# Minibinder mutations against a B12-binding domain-containing protein

The target is a B12-binding domain-containing protein from Candidatus Taylorbacteria.

Target sequence: MQTKRIACFGRHDGVLGDFDYDSMAMVKTLLREEGMELVELTEKDSHEHVVASREVDAFVFSGSIGSRDHQILRYLIGQNQDPSAEKRRRIAVVLGVASPREIFFHGHWVQELRKYPFTLATYIPLLAVRFVCE

Starting binder sequence: MKEEVKEMMVHAVEIAFGKKLAEKAKKILEKASDENIEELEKAAKEIKELLKEEFKDDPELLPQVMVIANKAMGIIGAKAREKFAKKNQ

This is the structural model for those sequences.
Amino acid sequence: MQTKRIACFGRHDGVLGDFDYDSMAMVKTLLREEGMELVELTEKDSHEHVVASREVDAFVFSGSIGSRDHQILRYLIGQNQDPSAEKRRRIAVVLGVASPREIFFHGHWVQELRKYPFTLATYIPLLAVRFVCE
Amino acid sequence: MKEEVKEMMVHAVEIAFGKKLAEKAKKILEKASDENIEELEKAAKEIKELLKEEFKDDPELLPQVMVIANKAMGIIGAKAREKFAKKNQ
Repeated sequence: MQTKRIACFGRHDGVLGDFDYDSMAMVKTLLREEGMELVELTEKDSHEHVVASREVDAFVFSGSIGSRDHQILRYLIGQNQDPSAEKRRRIAVVLGVASPREIFFHGHWVQELRKYPFTLATYIPLLAVRFVCE
Repeated sequence: MKEEVKEMMVHAVEIAFGKKLAEKAKKILEKASDENIEELEKAAKEIKELLKEEFKDDPELLPQVMVIANKAMGIIGAKAREKFAKKNQ
């Protein structure tokens, strides 16, 4: 199996309030167990550089992303829809379950994301990992 | 929302596991009144059993399914109990 480079965006913030489980931390653990290389964004790295890099094979976003990461997500979704693109890169969004408000807001977001090719939104870390490792 | 708790339960199943499982959960919930906490709790238990059966052949995935189901039902259950406590004062 070929080692893939997976960029992960957002904090360990899929679980708030009743916290015992960090969905992004679980995704990262499972990705490492699969032998994948994690591309970490630092404060010195331009997110545009990470996005433009041909060495990033797939992306995982936290459901709690800031405006910059949301812009990156929208850009990547658009890139996968471009008929002239030579490569499609899978995008997973891993969501937290922390409150009734999050269940309803994330539900709408999940339904919108299902319309896009090569994109998955899920509450389940293992499903996100399987998706981006394919 | 007139049947708020039941709608939350069906919606959570649909978002997490897809429309097919959500329709099955909806049929389970037809037996429960949104005004009866014990019936809602019984339906939640039946939905968890539905999930166990649907994912029984994927032992790596099933534990994560159950963690998410338990968290979502716990959150919805807490909201339902707040609703009933308010009505019974």

All structures and effects on binding described here are predicted by computation, and none comes from an experiment.

## Trial 1: p.Leu61Phe and p.Ala72Gly

Both mutations fall in helix 4 of the binder, where Leu61 rests against the target's Leu126 and Leu127, and Ala72 grazes its Val97 and Ile103. The variant ranks far worse than the parent, meaning the best design at that point, and is discarded. It cannot be placed reliably on the target. Phenylalanine may be too bulky for the leucine pair, and glycine may loosen the helix, but the two effects are not separated.

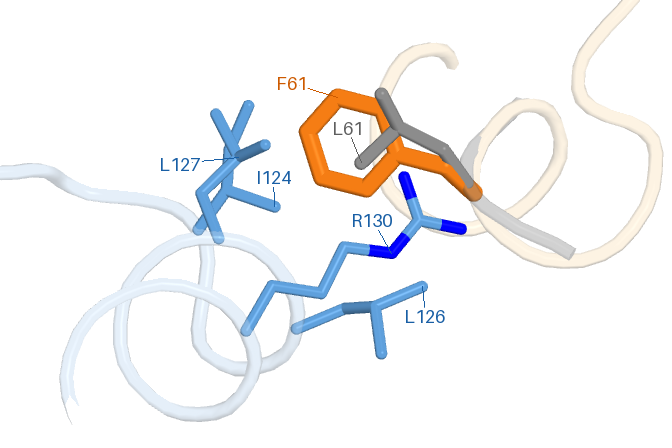
The binder's p.Leu61Phe overlaid on the parent's pose, with the old side chain gray, the new one orange and target residues Ile124, Leu126, Leu127 and Arg130 blue. In every panel, a dashed line is a polar contact in that particular model; the discussion ignores those that don't recur across predictions.

## Trial 2: p.Ala12Leu and p.Glu14Lys

In binder helix 1, Ala12 just reaches the target's Ile103, and Glu14 makes a backbone hydrogen bond to its Arg114. Together the mutations are expected to hurt, and the parent stays. Leu12 sits more fully against Ile103, but Lys14 lacks the hydrogen bond and only brushes the target's Gln111. A positive charge near Arg114 may cost more than the added packing returns.

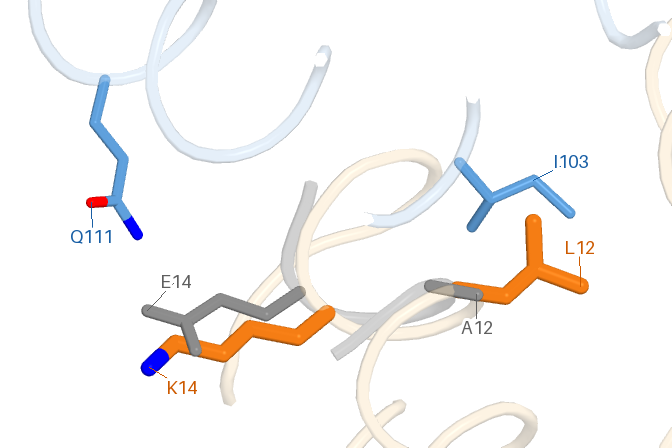
Binder mutations p.Ala12Leu and p.Glu14Lys with target residues Ile103 and Gln111.

## Trial 3: p.Ile15Val and p.Asp58Tyr

Ile15 of binder helix 1 contacts the target's Gly107, Val110, Gln111 and Tyr123, and makes a backbone hydrogen bond to Arg114. Asp58, in a binder loop, forms a salt bridge with the target's Arg130. This pair is predicted to be severely deleterious and is dropped. No dependable complex emerges. Valine would fill less space and tyrosine cannot supply the negative charge, so either could be responsible.

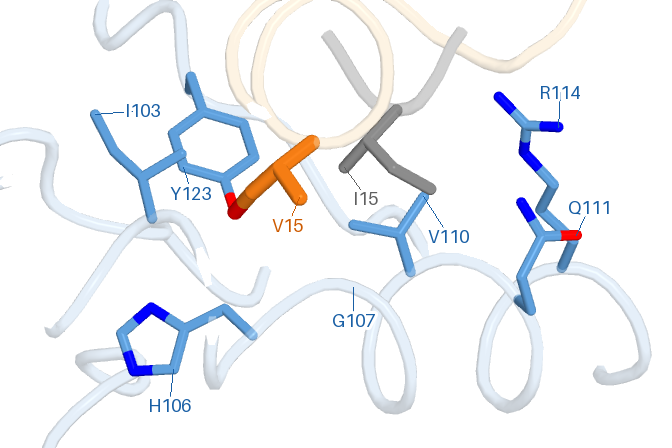
The binder's p.Ile15Val among target residues including Gly107, Val110, Gln111 and Tyr123.

## Trial 4: p.Asn36Asp

Asn36 lies in a binder loop and has no lasting contact with the target. The mutation ranks far worse, leaving the parent in place. The variant's binding position is uncertain, and the interface contacts offer no explanation.

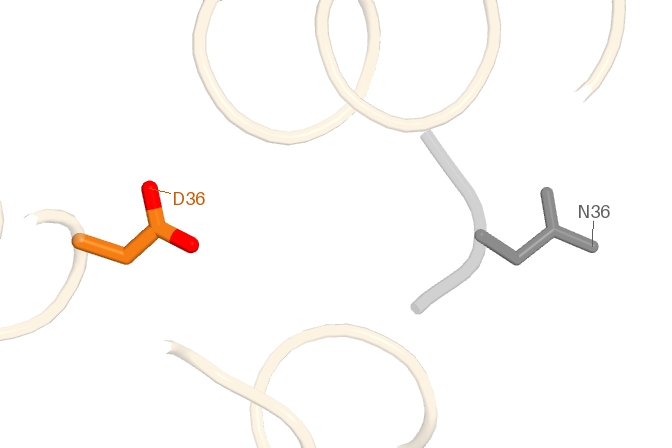
The binder's p.Asn36Asp overlaid on the parent's pose, with no target residue near enough to draw.

## Trial 5: p.Glu14Met and p.Ile15Tyr

These helix 1 neighbors both make backbone hydrogen bonds to the target's Arg114, and Ile15 also lies against its Gly107, Val110, Gln111 and Tyr123. Replacing them is predicted to be highly damaging, so neither change is kept. The model finds no trustworthy arrangement of the two proteins. Tyrosine may not fit the space isoleucine occupies, while methionine removes an acid near Arg114.

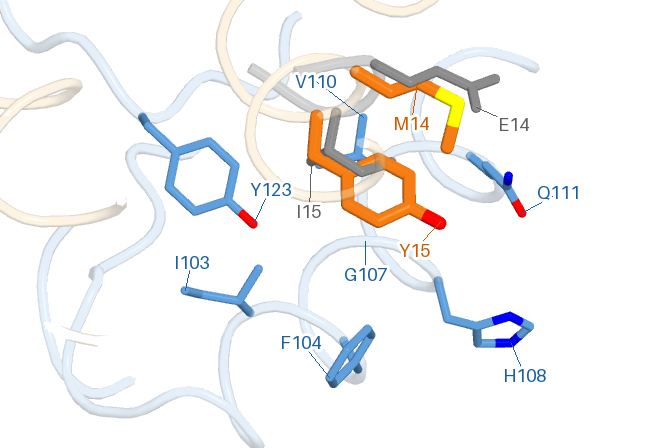
Binder mutations p.Glu14Met and p.Ile15Tyr near target residues including Gly107, Val110, Gln111 and Tyr123.

## Trial 6: p.Lys19Glu

Lys19, in binder helix 2, does not touch the target consistently. Reversing its charge is predicted to be neutral, and the parent is retained. Glu19 makes marginal contact with the target's Arg114, while the binder's Ile15 loses its backbone hydrogen bond to that arginine. The acid forms no salt bridge here, which may be why it brings no gain.

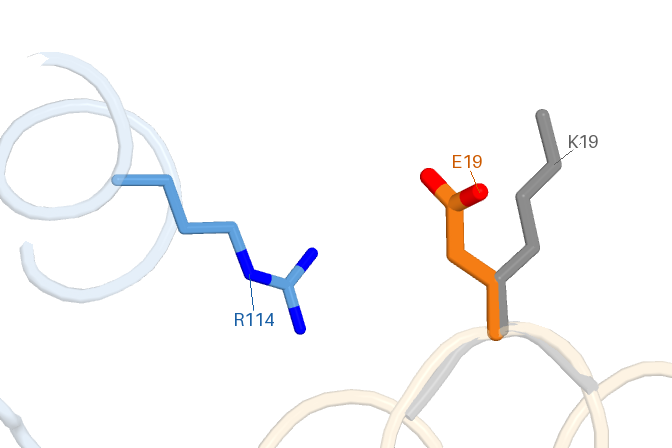
The binder's p.Lys19Glu beside the target's Arg114.

## Trial 7: p.Leu61Ser

Leu61 is the helix 4 residue that meets the target's Leu126 and Leu127. With serine there, the design ranks far worse and is set aside. It has no well-defined position on the target. A small polar side chain probably leaves the two leucines poorly covered. Leu61 is the only residue changed, so this is direct evidence that it matters to the predicted complex.

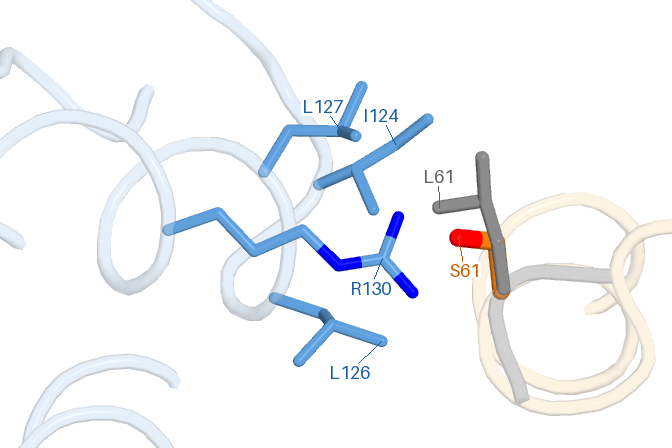
The binder's p.Leu61Ser with target residues Ile124, Leu126, Leu127 and Arg130.

## Trial 8: p.His11Ile

His11 in binder helix 1 leans on the target's Phe104. The mutation is predicted to be beneficial, and this variant becomes the parent. Ile11 contacts both Ile103 and Phe104 of the target. Nearby, the binder's Glu4 and Glu7 now reach Phe104, and Met8 reaches Ile103, although Glu14 and Ile15 lose their backbone hydrogen bonds to Arg114. An aliphatic side chain likely suits this hydrophobic patch better than polar histidine and lets more of the helix settle against it.

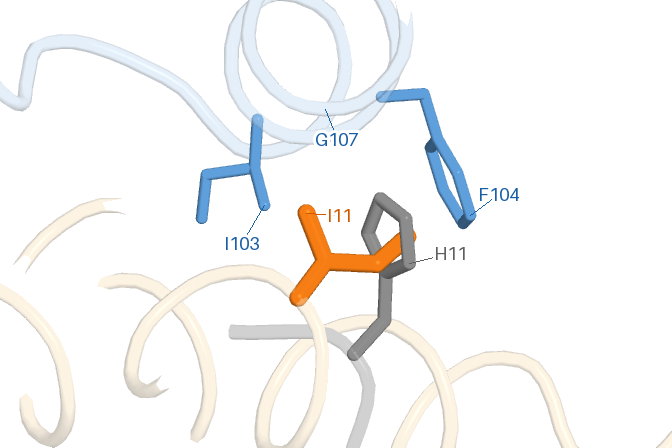
The binder's p.His11Ile with target residues Ile103, Phe104 and Gly107.

## Trial 9: p.Ile15Leu and p.Asp58Tyr

In the current parent, Ile15 nestles among the target's His106, Gly107, Val110, Thr122 and Tyr123, and Asp58 still pairs with its Arg130. The combination is expected to hurt badly and is not adopted. Its placement on the target is unreliable. Leucine keeps isoleucine's size but changes the branching, which could matter in a snug site. However, Tyr58 is shared with trial 3 and could account for both results.

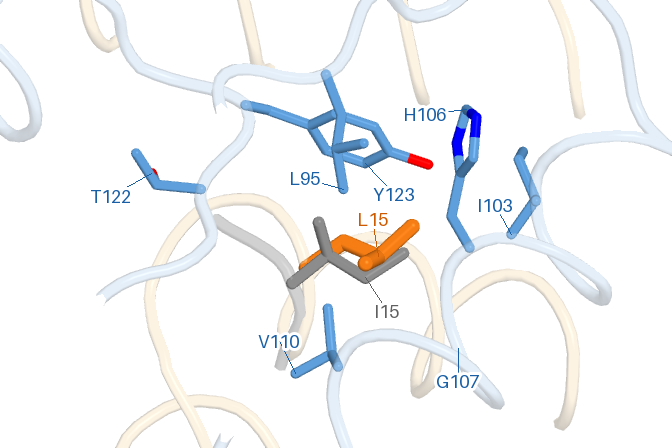
The binder's p.Ile15Leu overlaid on the parent's pose, among target residues including His106, Val110, Thr122 and Tyr123.

## Trial 10: p.Glu60Val and p.Gln64Leu

The binder's loop residue Glu60 touches the target's Leu126 and forms a salt bridge with Arg130, but also lies near the like-charged Glu34. Gln64, in helix 4, contacts the target's Ile124, Pro125 and Leu126 and hydrogen-bonds to the Leu126 backbone. The double mutant ranks far worse, and the parent stands. No credible bound structure results. Leucine cannot replace glutamine's side-chain hydrogen bond, a plausible cause, though Val60 may contribute.

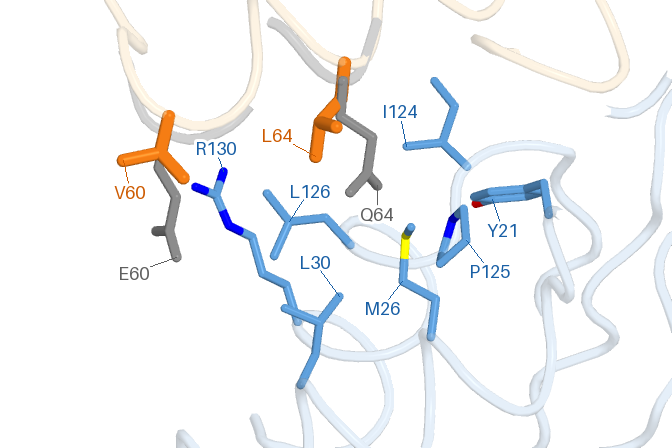
Binder mutations p.Glu60Val and p.Gln64Leu near target residues including Ile124, Pro125, Leu126 and Arg130.

## Trial 11: p.Glu14Asp and p.Lys19Glu

In this parent, Glu14 lies against the target's Arg114 and forms a salt bridge with it, whereas Lys19 only skims that residue. The two mutations are predicted to be advantageous, and both are carried forward. Asp14 keeps the salt bridge and adds a backbone hydrogen bond, and Glu19 makes its own salt bridge to Arg114. Elsewhere, the binder's Lys71 loses contact with the target's Tyr21.

Flanking the arginine with two acids probably explains the gain. Glu19 alone was neutral on the earlier parent, so it may need Asp14 or Ile11, but neither new mutation can be credited individually.

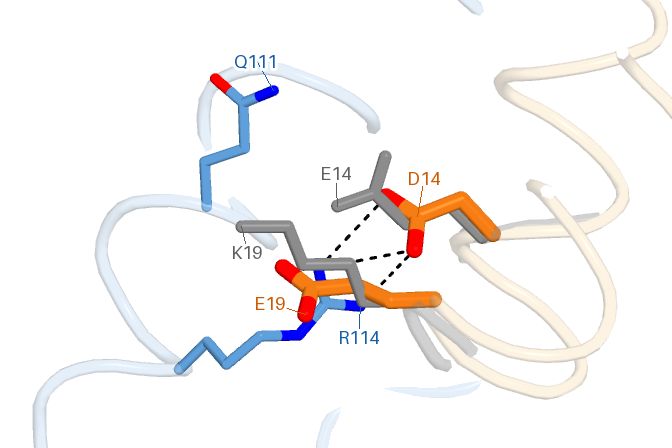
Binder mutations p.Glu14Asp and p.Lys19Glu with target residues Gln111 and Arg114.

## Trial 12: p.Glu4Asp and p.Asp58Asn

Glu4, early in binder helix 1, rests on the target's Phe104, and Asp58 holds its salt bridge to Arg130. These conservative substitutions are predicted to be strongly deleterious and are rejected. The shorter Asp4 hardly reaches Phe104, and uncharged Asn58 keeps only a faint contact with Arg130. The binder's Glu60 and Leu61 move against Arg130, and Glu60 no longer lies near the target's Glu34, but this does not compensate. The lost charge at position 58 fits both Tyr58 results, though Asp4 may share the blame.

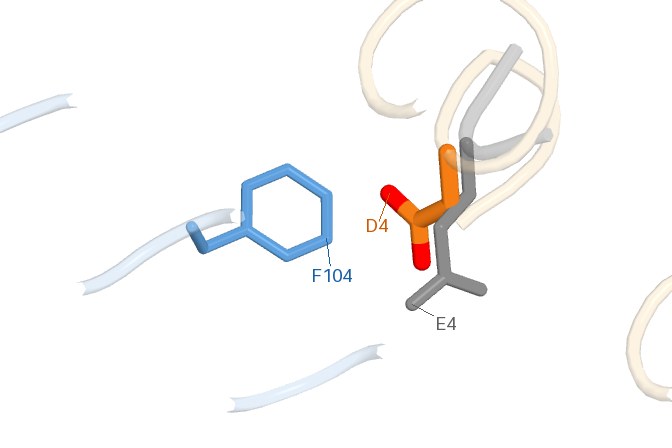
The binder's p.Glu4Asp beside the target's Phe104.

## Trial 13: p.Glu19Ile

Glu19 of binder helix 2 lies along the target's Arg114 and pairs with its charge. Isoleucine here is expected to hurt greatly, so the parent keeps Glu19. The variant cannot be positioned with any certainty. Losing the salt bridge probably contributes, but earlier parents managed with lysine, so a branched hydrophobic residue may also be ill-suited to this polar spot.

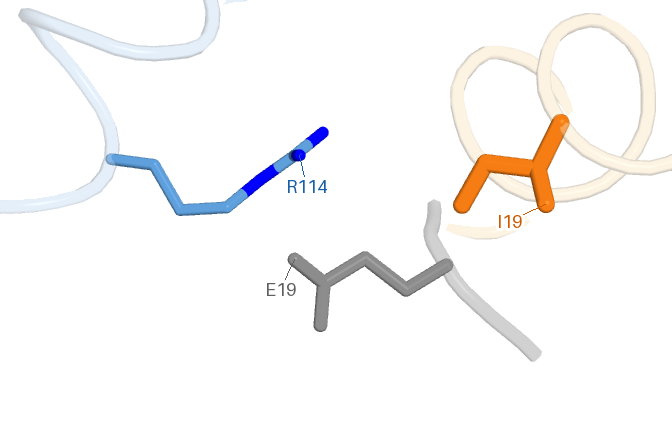
The binder's p.Glu19Ile overlaid on the parent's pose, beside the target's Arg114.

## Trial 14: p.Met8Lys and p.Glu19Lys

Met8 in binder helix 1 covers the target's Pro100, Ile103 and Phe104, while Glu19 bridges to its Arg114. The design with two lysines ranks worse and goes no further. Lys8 retains Pro100 and Phe104 but loses Ile103, and Lys19 has only glancing contact with Arg114. The binder's Ala16 also loses a backbone hydrogen bond to the target's Thr122. Both reduced hydrophobic coverage and the missing salt bridge could contribute.

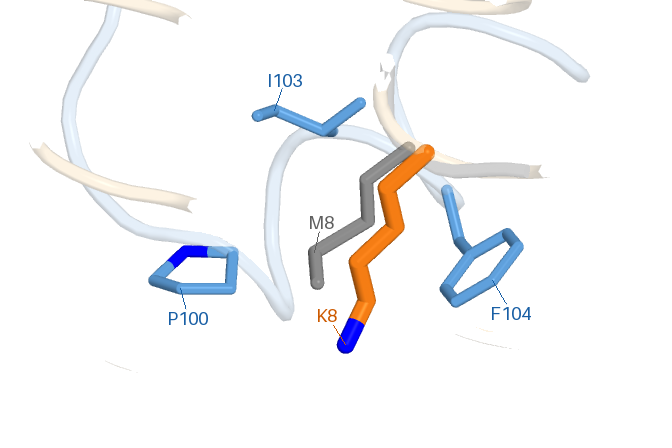
The binder's p.Met8Lys with target residues Pro100, Ile103 and Phe104.

## Trial 15: p.Gly18Tyr and p.Glu60Met

Gly18, in the loop after binder helix 1, lightly touches the target's Arg114. Glu60 contacts its Leu126 and bridges to Arg130, with the target's Glu34 nearby. The changes are predicted to be damaging, and the parent is unchanged. Tyr18 grazes the target's Leu120, and Met60 has only slight contact with Leu126 and Arg130. The binder also loses the Glu19 contact and salt bridge with Arg114 and the Ala16 hydrogen bond to Thr122. Replacing glycine may distort the turn that positions those residues, although Met60 is not ruled out.

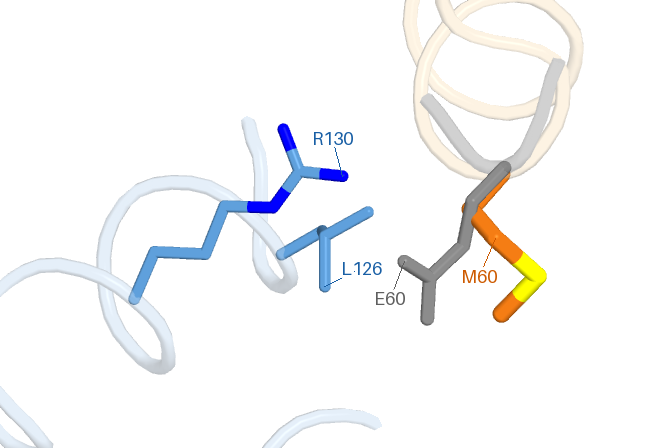
The binder's p.Glu60Met with target residues Leu126 and Arg130.

## Trial 16: p.Lys71Pro

Lys71 sits within binder helix 4 and, in this parent, touches the target's Phe19. The proline variant ranks far worse and is not kept. Pro71 still touches Phe19, so that contact does not explain the drop. Proline lacks the backbone NH needed for helical hydrogen bonding and probably disturbs a helix that supplies much of the interface.

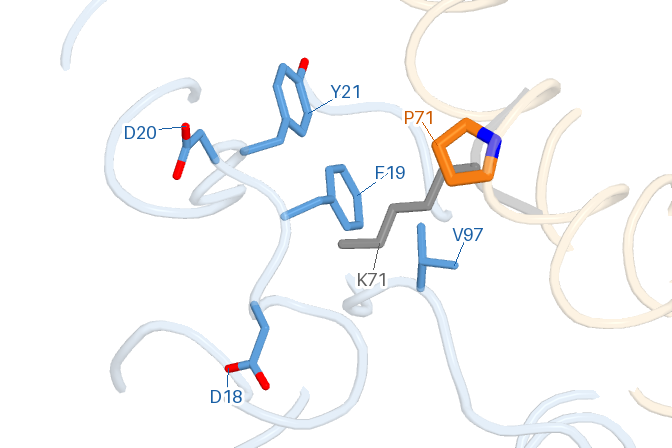
The binder's p.Lys71Pro near target residues including Phe19, Tyr21 and Val97.

## Trial 17: p.Phe17Val and p.Glu60Lys

Phe17 ends binder helix 1 and lies against the target's Ile124. Glu60 touches the target's Leu126 and sits between the attraction of Arg130 and the repulsion of Glu34. This pair is expected to help, and the variant replaces the parent. Val17 makes no persistent target contact, and Lys60 only brushes Leu126 and Arg130. The binder's Ile15 gains a backbone hydrogen bond to the target's Thr122 but loses contact with Gly107, and Asp14 loses its backbone hydrogen bond to Arg114.

The contacts only partly explain the gain. Lysine may relieve the repulsion with Glu34, or the smaller valine may let the end of helix 1 settle against Thr122.

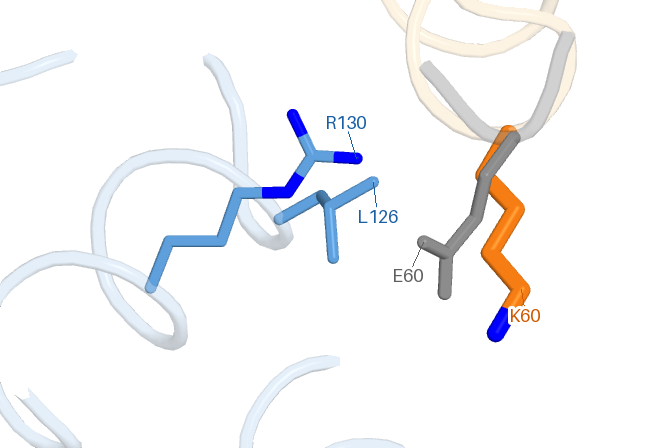
The binder's p.Glu60Lys with target residues Leu126 and Arg130.

## The resulting design

The best design carries p.His11Ile, p.Glu14Asp, p.Phe17Val, p.Lys19Glu and p.Glu60Lys. It ranks far better than the starting binder, and its interface is predicted with confidence.

Final binder sequence: MKEEVKEMMVIAVDIAVGEKLAEKAKKILEKASDENIEELEKAAKEIKELLKEEFKDDPKLLPQVMVIANKAMGIIGAKAREKFAKKNQ

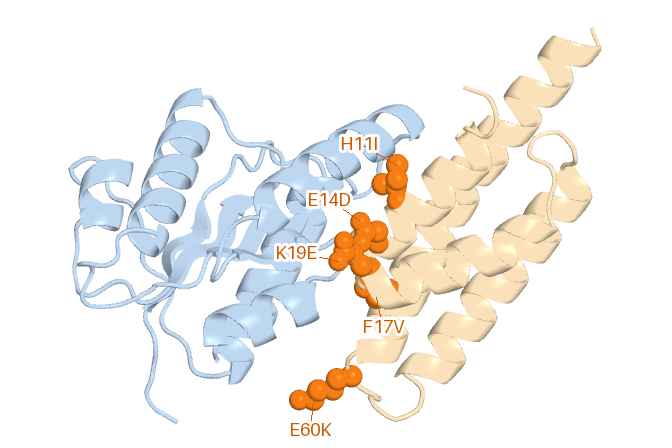
The whole final complex, with the target pale blue, the binder pale orange and the side chains that differ from the start shown as orange spheres.

## What the predictions favor

The predictions favor hydrophobic coverage of the target's Pro100, Ile103 and Phe104 by binder Met8 and Ile11, with Glu4 and Glu7 bordering Phe104. Ile11 is the one gain traced to a single mutation. Binder Ile15 meets the target's His106, Val110, Thr122 and Tyr123, and joins Ala16 in backbone hydrogen bonding to the Thr122–Tyr123 segment. Isoleucine is the safest choice at 15, although its replacements were all tested alongside other mutations.

Along binder helix 4, the predictions favor leucine at 61 against the target's Leu126 and Leu127, and glutamine at 64 to hydrogen-bond to the Leu126 backbone. Ile68, Ile75 and Ile76, none of them varied, extend the hydrophobic face over the target's Tyr123 and Ile124, Val97 through Pro100, and Ile103, respectively.

The target's arginines are best met with acids: binder Asp14 and Glu19 for Arg114, and Asp58 for Arg130. A second acid at binder position 60 appears dispensable, as does the aromatic ring at 17, at least when both change together.

The single mutations argue against serine at binder position 61, isoleucine at 19, proline at 71 and, for unclear reasons, aspartate at 36. Paired mutations, less conclusively, argue against lysine at 8 or 14, a bulky residue in place of Gly18, phenylalanine at 61, leucine at 64 and removal of the charge at 58.